# A helical minibinder against a Bacillota response regulator

An exposed isoleucine sits on a helix of the target, a DNA-binding response regulator from Bacillota, in a nonpolar patch bordered by glutamates. A 72-residue minibinder was modelled against this patch. All structures and changes in binding described here were computed, and none was measured.

Target sequence: MKIALCDDNEQELLHINQLLEEYFSISEDKIKVSSFASSIELLAQLESGRHFDVFLLDVIMPVLNGIELATEIRSRDQVGKIIFLTTSSEFAVDSYAVGAFNYLIKPLQKDKLFSVLEKACSDIRSDLQQYLVVKAHGNLSKVFLHELIYLEVIGRSLYFHQKGGIVIESTSTISQVEAVLLKDKRFLKTHRSYIVNLDYIKSLSQDGLTMTSDLFIPVSRNAFKEVKQAYINYSFRVED

Starting binder: QDDDDDDDDDDDDDDDFGNGNGKLARVLRLFFRLFRRFLERHKGGDDDESRKDLYRFLREMLRAFRSALSQQ

Here is the predicted structure of the unmutated complex.
Amino acid sequence: MKIALCDDNEQELLHINQLLEEYFSISEDKIKVSSFASSIELLAQLESGRHFDVFLLDVIMPVLNGIELATEIRSRDQVGKIIFLTTSSEFAVDSYAVGAFNYLIKPLQKDKLFSVLEKACSDIRSDLQQYLVVKAHGNLSKVFLHELIYLEVIGRSLYFHQKGGIVIESTSTISQVEAVLLKDKRFLKTHRSYIVNLDYIKSLSQDGLTMTSDLFIPVSRNAFKEVKQAYINYSFRVED
Amino acid sequence: QDDDDDDDDDDDDDDDFGNGNGKLARVLRLFFRLFRRFLERHKGGDDDESRKDLYRFLREMLRAFRSALSQQ
């Protein structure tokens, strides 16, 4: 479990780090915290390939504020848990627009911070453990649902396109795979030959889907309205 | 960035061909994009406040650049 903490106040960074160390001592998860005094520094780390599961962000920061920072994070990561830690309540509405997991007012109460962290870690832990077992090349292989970008059906074969360009060819039956995938709210059948993970959609157009890997998946005009509505419903459910 | 078929398990080892070119290019594109947005926000900014903000922005970009490209 990797946490990014961003606050331009060095004393707040130290204080929140102490609270996080205390949480780490009672948590079941292996937690690593990286602290950033600058929004731009955090973004540069993301551009250089670093990954974080949870973002603890102050809102009021110079140069690039926490809402702007979260917008930049969301252009790369729709799944990461964003938690705002701030002195001001006036940005709570803006936090919905970036899909924030939570919004906490300083001074932080330890019990509230720990409760929000446990819920975030529990959600991440649950998502990371979900997988399919598929038949591939005479072996059984796990396909973790959080790494699955899309499923493509070609002939009798299923192609599981995963994060990092990893593809598993399987002879598993489509009906068994559909029964598992379509129970998960992340997955949508966009075509008879495609099931896509909504977390990996970068943009939607009339002609199809652009995935976060820049891969293009065509969507028929007949299906577009339903696909668009499903994507909107999925995206806005994080506002609650 | 190239597909090493079995090598996806360690983020520290896959930092862009081992040379930093892909990493450097991505960070520079980020900085140019953020800089353009900064200029749009400060249009007509020849006053002292705008210059102070520019110096702060450039300082933070340089610090972030050094941090992103140095060893962990």
């Amino acid at each position: 479990m990797k946490i990014a903490l961003c606050d331009d106040n060095e004393q707040e960074l130290l204080h929140i780090n102490q609270l996080l160390e205390e949480y780490f001592s009672i948590s079941e998860d292996k937690i690593k915290v990286s602290s950033f005094a600058s929004s731009i520094e955090l973004l540069a780390q993301l551009e250089s390939g670093r990954h974080f599961d949870v973002f603890l962000l102050d809102v009021i920061m110079p140069v690039l504020n926490g809402i702007e920072l979260a917008t930049e994070i969301r252009s790369r990561d729709q799944v990461g848990k964003i938690i705002f830690l701030t002195t001001s309540s006036e940005f709570a509405v803006d936090s919905y627009a970036v899909g924030a997991f939570n919004y906490l007012i300083k001074p932080l109460q330890k019990d509230k911070l720990f409760s929000v962290l446990e819920k975030a870690c529990s959600d991440i832990r649950s998502d990371l453990q979900q997988y399919l077992v598929v038949k591939a090349h005479g072996n059984l292989s796990k396909v973790f649902l959080h790494e699955l970008i899309y499923l493509e059906v070609i002939g009798r074969s299923l192609y599981f396109h995963q994060k990092g360009g990893i593809v598993i060819e399987s002879t598993s039956t489509i009906s068994q795979v559909e029964a598992v995938l379509l129970k998960d709210k992340r997955f949508l059948k966009t075509h008879r030959s495609y099931i896509v993970n909504l977390d990996y959609i970068k943009s939607l157009s009339q002609d199809g889907l652009t995935m976060t890997s820049d891969l293009f998946i065509p969507v028929s005009r007949n299906a577009f309205k339903e696909v668009k509505q499903a994507y909107i419903n999925y995206s806005f459910r994080v506002e609650d | 960035q190239d597909d090493d078929d079995d090598d996806d398990d360690d983020d520290d080892d896959d930092d862009d061909f081992g040379n930093g070119n892909g990493k450097l290019a991505r960070v520079l594109r980020l900085f140019f994009r953020l800089f353009r947005r900064f200029l749009e926000r400060h249009k007509g900014g020849d006053d002292d406040e705008s210059r102070k903000d520019l110096y702060r922005f450039l300082r933070e970009m340089l610090r972030a650049f050094r941090s992103a490209l140095s060893q962990q």

That isoleucine, Ile40, formed the patch with the target's Leu43, Ala44, Pro62 and Val63. The binder's second and third helices covered it, while arginines on the second reached the target's Glu68 and Glu72. All edits below were made in the binder.

## The polar rim

The first candidate combined Tyr55→Ala, Glu60→Gln, Phe65→Tyr and Ser67→Arg, and was predicted to strengthen binding. Ser67 had hydrogen-bonded to the target's Glu41 and Gln45. The longer arginine formed a salt bridge with Glu41 and lay against the target's Phe36, despite the like charge of its Arg50 nearby. Gln60 gave up a hydrogen bond to the target's Ser38 but rested against Ser38, Ile40 and Val63. Positions 55 and 65 made no lasting contact. No edit could be credited alone, and all four were carried forward.

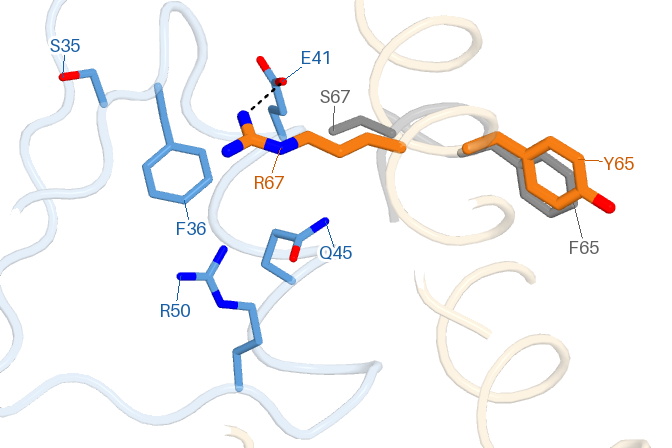
Ser67→Arg and Phe65→Tyr with target Phe36, Glu41, Gln45 and Arg50; old side chains are gray, new ones orange and target residues blue. Throughout, dashed lines are the polar contacts of just the one model drawn; the description keeps to bonds found in a majority of the models.

Arg41→Phe was inferior by the score and was dropped. The arginine had formed a salt bridge with the target's Glu68 and a hydrogen bond to its Val63 backbone. Phenylalanine could supply neither and found no replacement contact, which probably explained the loss.

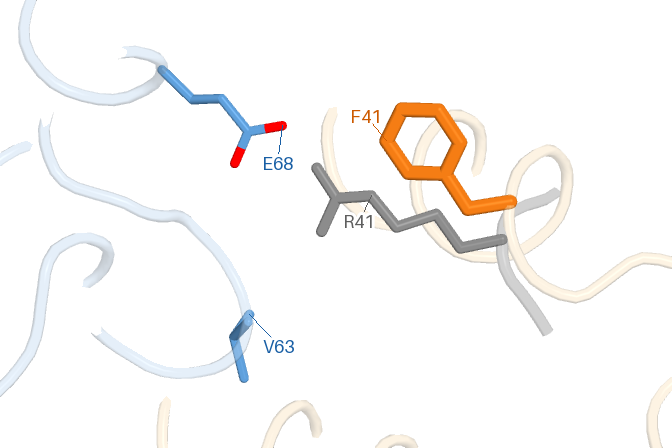
Arg41→Phe with target Val63 and Glu68.

Asp12→Ser, Leu30→Lys and Arg33→Phe together were predicted to be very damaging. The candidate could not be placed reliably on the target, so only the former contacts offered clues. Leu30 had lain against the target's Leu43 and Glu47, and Arg33 had paired with its Glu72, while Asp12 had no stable partner. Adding charge to a nonpolar contact and removing a salt bridge were both plausible causes.

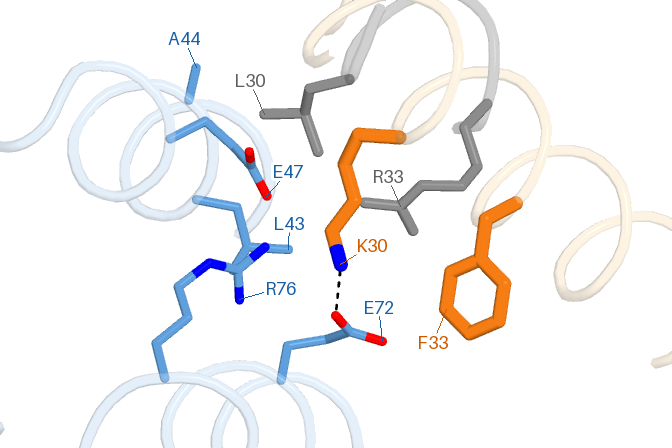
Leu30→Lys and Arg33→Phe with target Leu43, Ala44, Glu47, Glu72 and Arg76.

## Around the target's Ile40 and Ala44

A candidate with Asp8→Glu, Phe31→Tyr and Phe57→Glu was computed to be highly unfavorable, and its position on the target was uncertain. Both phenylalanines had covered the target's Ile40, with Phe31 also reaching Ala44 and Phe57 reaching Val63. Burying a hydroxyl or carboxylate there would likely be costly, since either would shed water without an obvious partner. Asp8 had made no lasting contact.

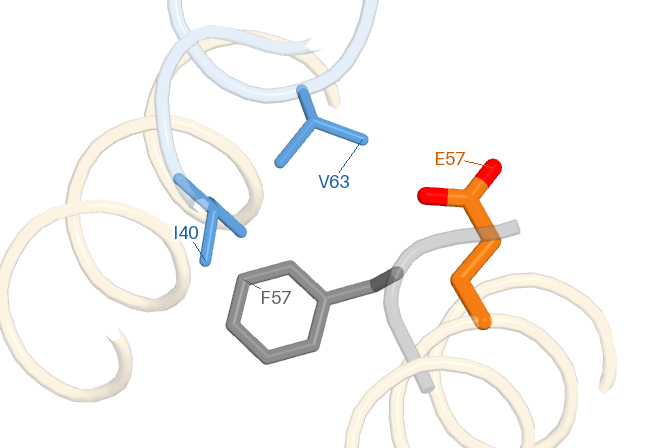
Phe57→Glu, laid onto the earlier design's pose, with target Ile40 and Val63.

Phe57→Ile alone was predicted to weaken binding. Isoleucine still met the target's Ile40 and Val63, although the binder's Arg67 lost its packing against target Glu41. Being nonpolar was apparently not enough, and the shorter, branched side chain may have fitted less well.

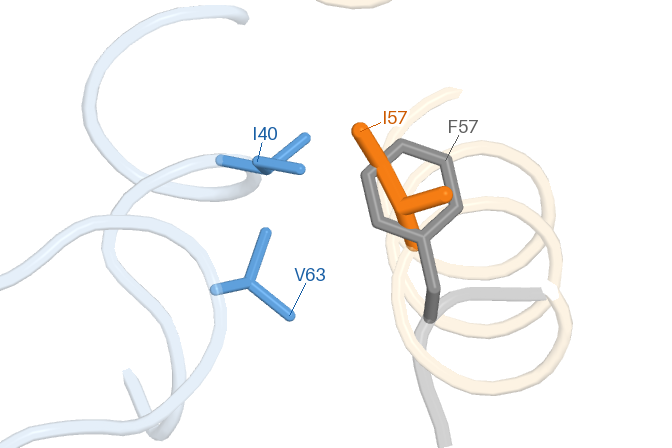
Phe57→Ile with target Ile40 and Val63.

Asp8→Ser, Val27→Ile, Phe31→Tyr and Gln71→Arg were predicted to be very harmful, yielding no dependable model of the complex. Val27 had touched the target's Ala44 and Glu47, and Gln71 had hydrogen-bonded to its Gln45, so larger residues might have crowded either spot. Tyr31 again brought a hydroxyl toward the nonpolar patch, making it a recurring suspect, though it was never tested alone.

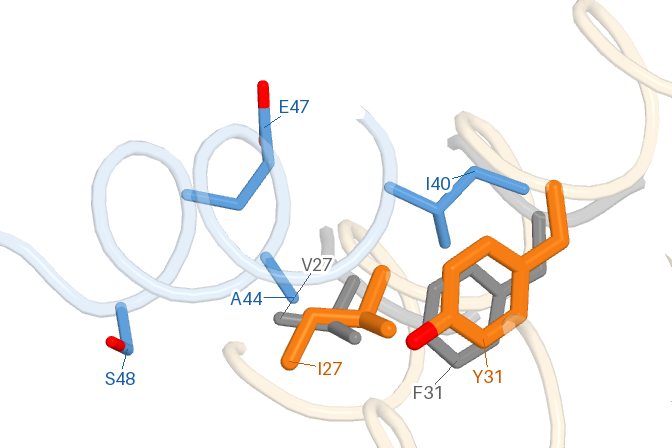
Phe31→Tyr and Val27→Ile with target Ile40, Ala44, Glu47 and Ser48.

The combination of Asp12→Glu, Arg26→Glu, Arg37→Tyr and Phe57→Glu was far inferior by the score, with no trustworthy placement. Arg26 had hydrogen-bonded to the backbone of the target's Glu47, and Arg37 had paired with its Glu72. The candidate removed both arginines, added negative charge facing an acidic surface and again put a carboxylate at the nonpolar position 57. Any of these could have contributed.

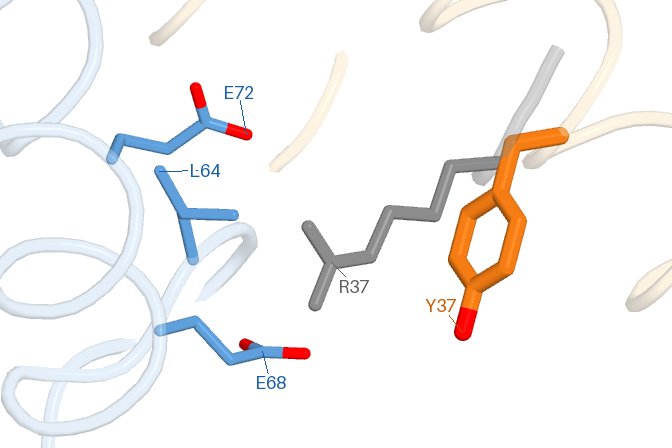
Arg37→Tyr, laid onto the earlier design's pose, with target Leu64, Glu68 and Glu72.

Lys23→His, Ala64→Pro and Gln71→Trp were predicted to weaken binding sharply, leaving the arrangement of the chains unresolved. Ala64 had sat against the target's Ile40 and Glu41, where a proline could have distorted the binder's helix. The other edits replaced residues that had touched the target's Ser48 and hydrogen-bonded to its Gln45, respectively.

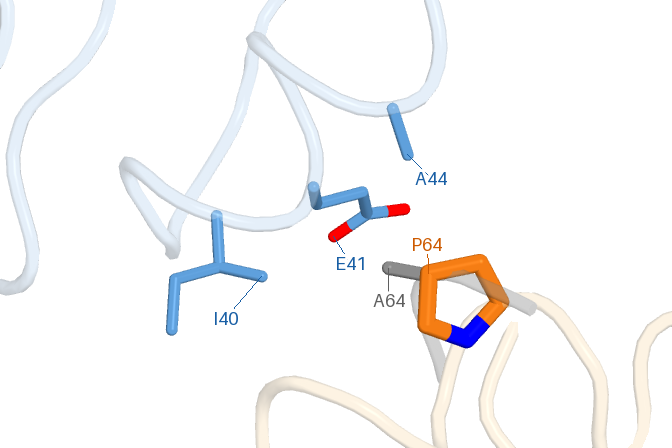
Ala64→Pro with target Ile40, Glu41 and Ala44.

Asp8→Glu, Asp9→Gln and Leu30→Lys were computed to be strongly unfavorable, again without a credible complex. Neither aspartate had held on to the target, so suspicion fell mainly on Lys30. Even with the target's Glu47 nearby, lysine seemed a poor substitute for leucine against its Leu43.

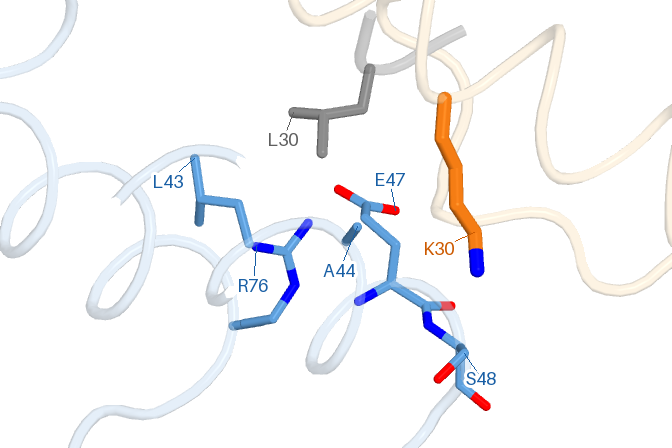
Leu30→Lys with target Leu43, Ala44, Glu47, Ser48 and Arg76.

## The flanks and center of the patch

Arg37→Lys was predicted to be tolerated, scoring about level with the best design so far, and was not adopted. Lysine kept the salt bridge to the target's Glu72, suggesting that either positive side chain could serve. The binder's Arg56 lost contact with target Val63 at no evident cost.

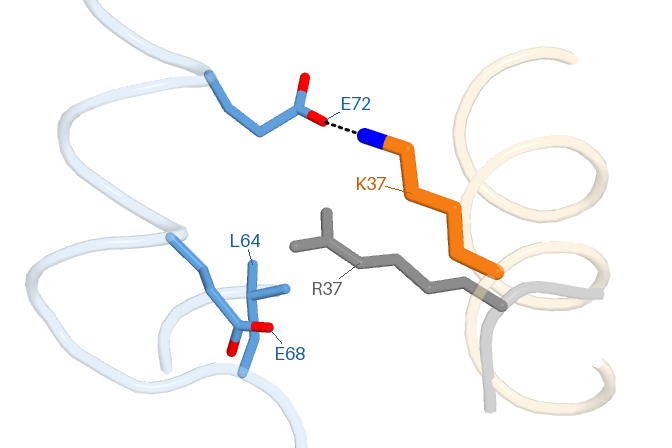
Arg37→Lys with target Leu64, Glu68 and Glu72.

Ala68→Val was predicted to be advantageous and was kept. In the best design so far, the alanine had only grazed the target's Gln45. Valine settled against its Ala44 and Ser48, and the binder's Val27 also gained contact with Ser48. The extra methyl groups probably filled space left by these small target residues.

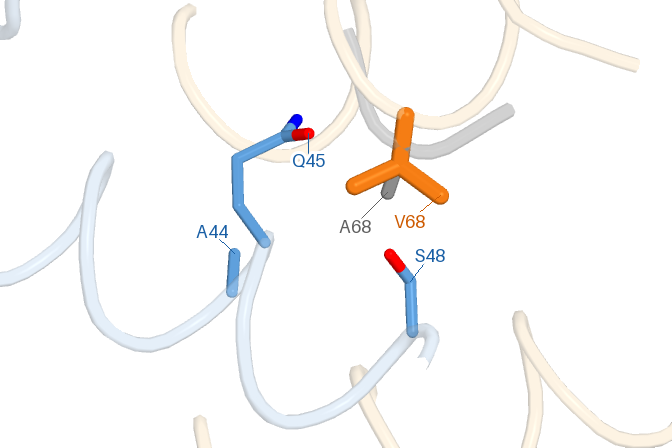
Ala68→Val with target Ala44, Gln45 and Ser48.

Leu34→His, Arg41→Ile and Ala64→His were predicted to be severely damaging, and no reliable binding position emerged. Leu34 had brushed the target's Ile40, Leu43 and Glu72, so histidine added polarity beside the patch. Ile41 could not reproduce the arginine's bonds to target Glu68 and Val63, and His64 may have been too bulky against target Ile40 and Glu41.

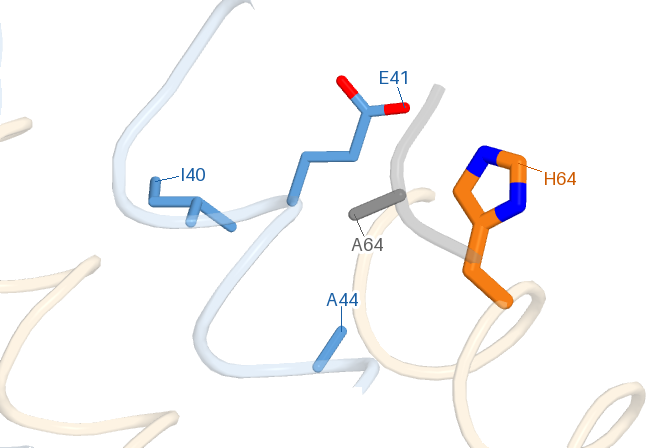
Ala64→His, laid onto the earlier design's pose, with target Ile40, Glu41 and Ala44.

Asp9→Ala, Phe35→Leu and Phe57→Met were superior by the score, and all three were carried forward. Only position 57 had steady target contacts, and methionine retained those with Ile40 and Val63. Its flexible, unbranched chain may have fitted where isoleucine did not, but the edit was not isolated. The contacts did not explain the gain: the binder's Arg41 even lost its hydrogen bond to the target's Val63 backbone, and its Arg63 lost a salt bridge to target Glu41.

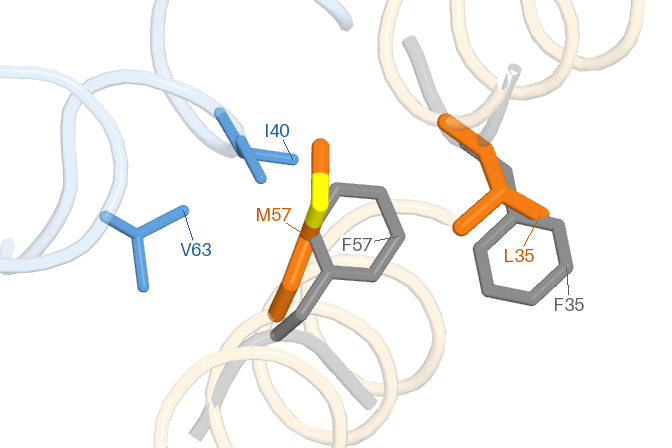
Phe57→Met and Phe35→Leu with target Ile40 and Val63.

## The acidic N-terminal stretch and the helical faces

Asp8→Ala was predicted to be harmless but offered no gain, and was not kept. Neither side chain engaged the target. This suggested that the earlier candidates edited at position 8 had suffered from their other changes.

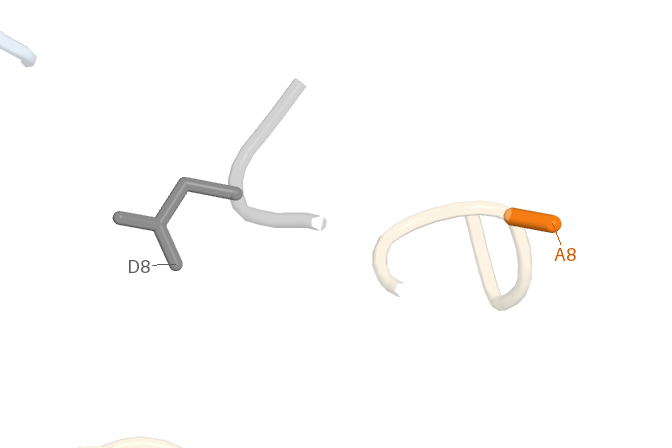
Asp8→Ala, with the old binder laid onto the new pose and no target residue close enough to be drawn.

Val27→Pro, Leu34→His, Gln60→Asp and Ala64→Ile were computed to be very unfavorable, and the binder could not be positioned with confidence. Proline threatened the helix where Val27 had met the target's Ala44. His34 and Asp60 brought polarity or charge near the target's Ile40, while Ile64 added bulk against it. Their effects could not be separated.

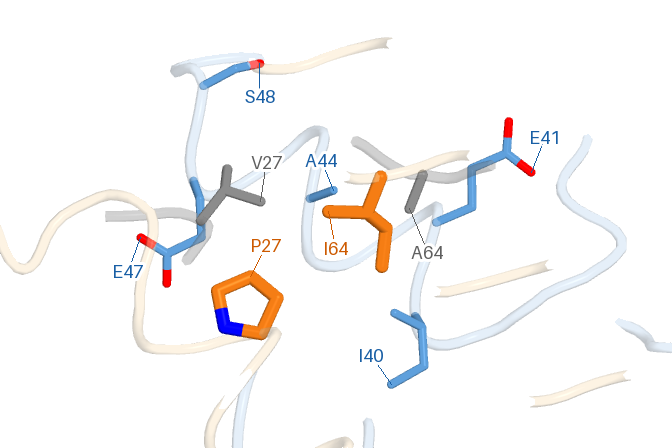
Ala64→Ile and Val27→Pro with target Ile40, Glu41, Ala44, Glu47 and Ser48.

Arg26→Gly, Arg37→Lys and Asp53→Gln left predicted binding essentially unchanged and were not adopted. Glycine lost the hydrogen bond to the target's Glu47 backbone, which therefore appeared dispensable. Lys37 again paired with target Glu72, and Gln53 only skimmed target Pro62 and Val63.

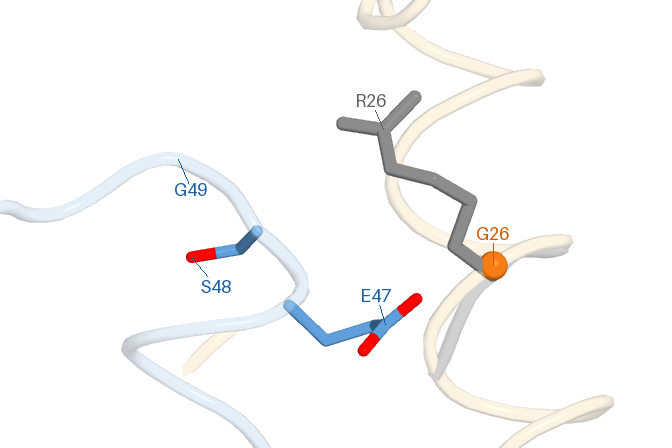
Arg26→Gly with target Glu47, Ser48 and Gly49.

Gln1→Gly, Asp11→Ala and Gln71→Asn were computed to be neutral and were also set aside. Positions 1 and 11 had no lasting target contact, and the shorter amide of Asn71 preserved the hydrogen bond to the target's Gln45.

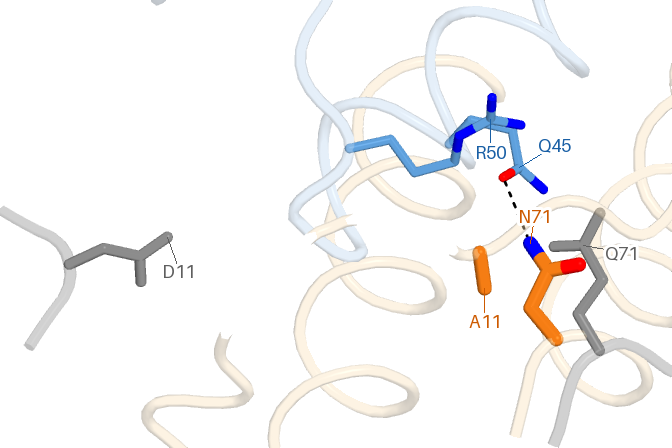
Gln71→Asn and Asp11→Ala with target Gln45 and Arg50.

## The whole interface

The best design overall carried Asp9→Ala, Phe35→Leu, Tyr55→Ala, Phe57→Met, Glu60→Gln, Phe65→Tyr, Ser67→Arg and Ala68→Val. It was far superior to the start by the score, and its interface was predicted with confidence.

Final binder: QDDDDDDDADDDDDDDFGNGNGKLARVLRLFFRLLRRFLERHKGGDDDESRKDLARMLRQMLRAYRRVLSQQ

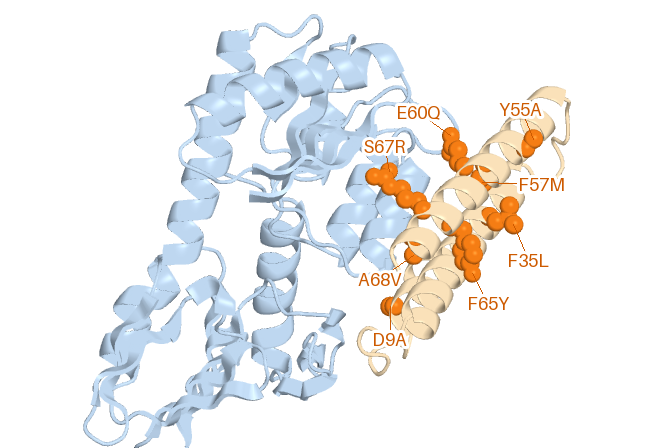
The final complex, with the target pale blue, the binder pale orange and side chains that differ from the start as orange spheres.

The predictions favored nonpolar cover for the target's Ile40, Leu43, Ala44 and Val63. In the binder, this came from Leu30, Phe31, Met61 and methionine or phenylalanine, rather than isoleucine, at 57. Valine at 68 outperformed alanine against the target's Ala44 and Ser48. A small residue looked safest at 64, although its replacements all came with other edits.

Around the rim, the predictions favored positive binder side chains facing target glutamates: Arg41 for Glu68, Arg67 for Glu41, and Arg33 with arginine or lysine at 37 for Glu72. Either amide at binder position 71 suited the target's Gln45, while Arg26 and the tested N-terminal positions appeared flexible. The changes to avoid were removing Arg41's charge and, on the weaker evidence of combined edits, putting polar groups into the nonpolar center, bulk at 64 or proline in either contacting helix.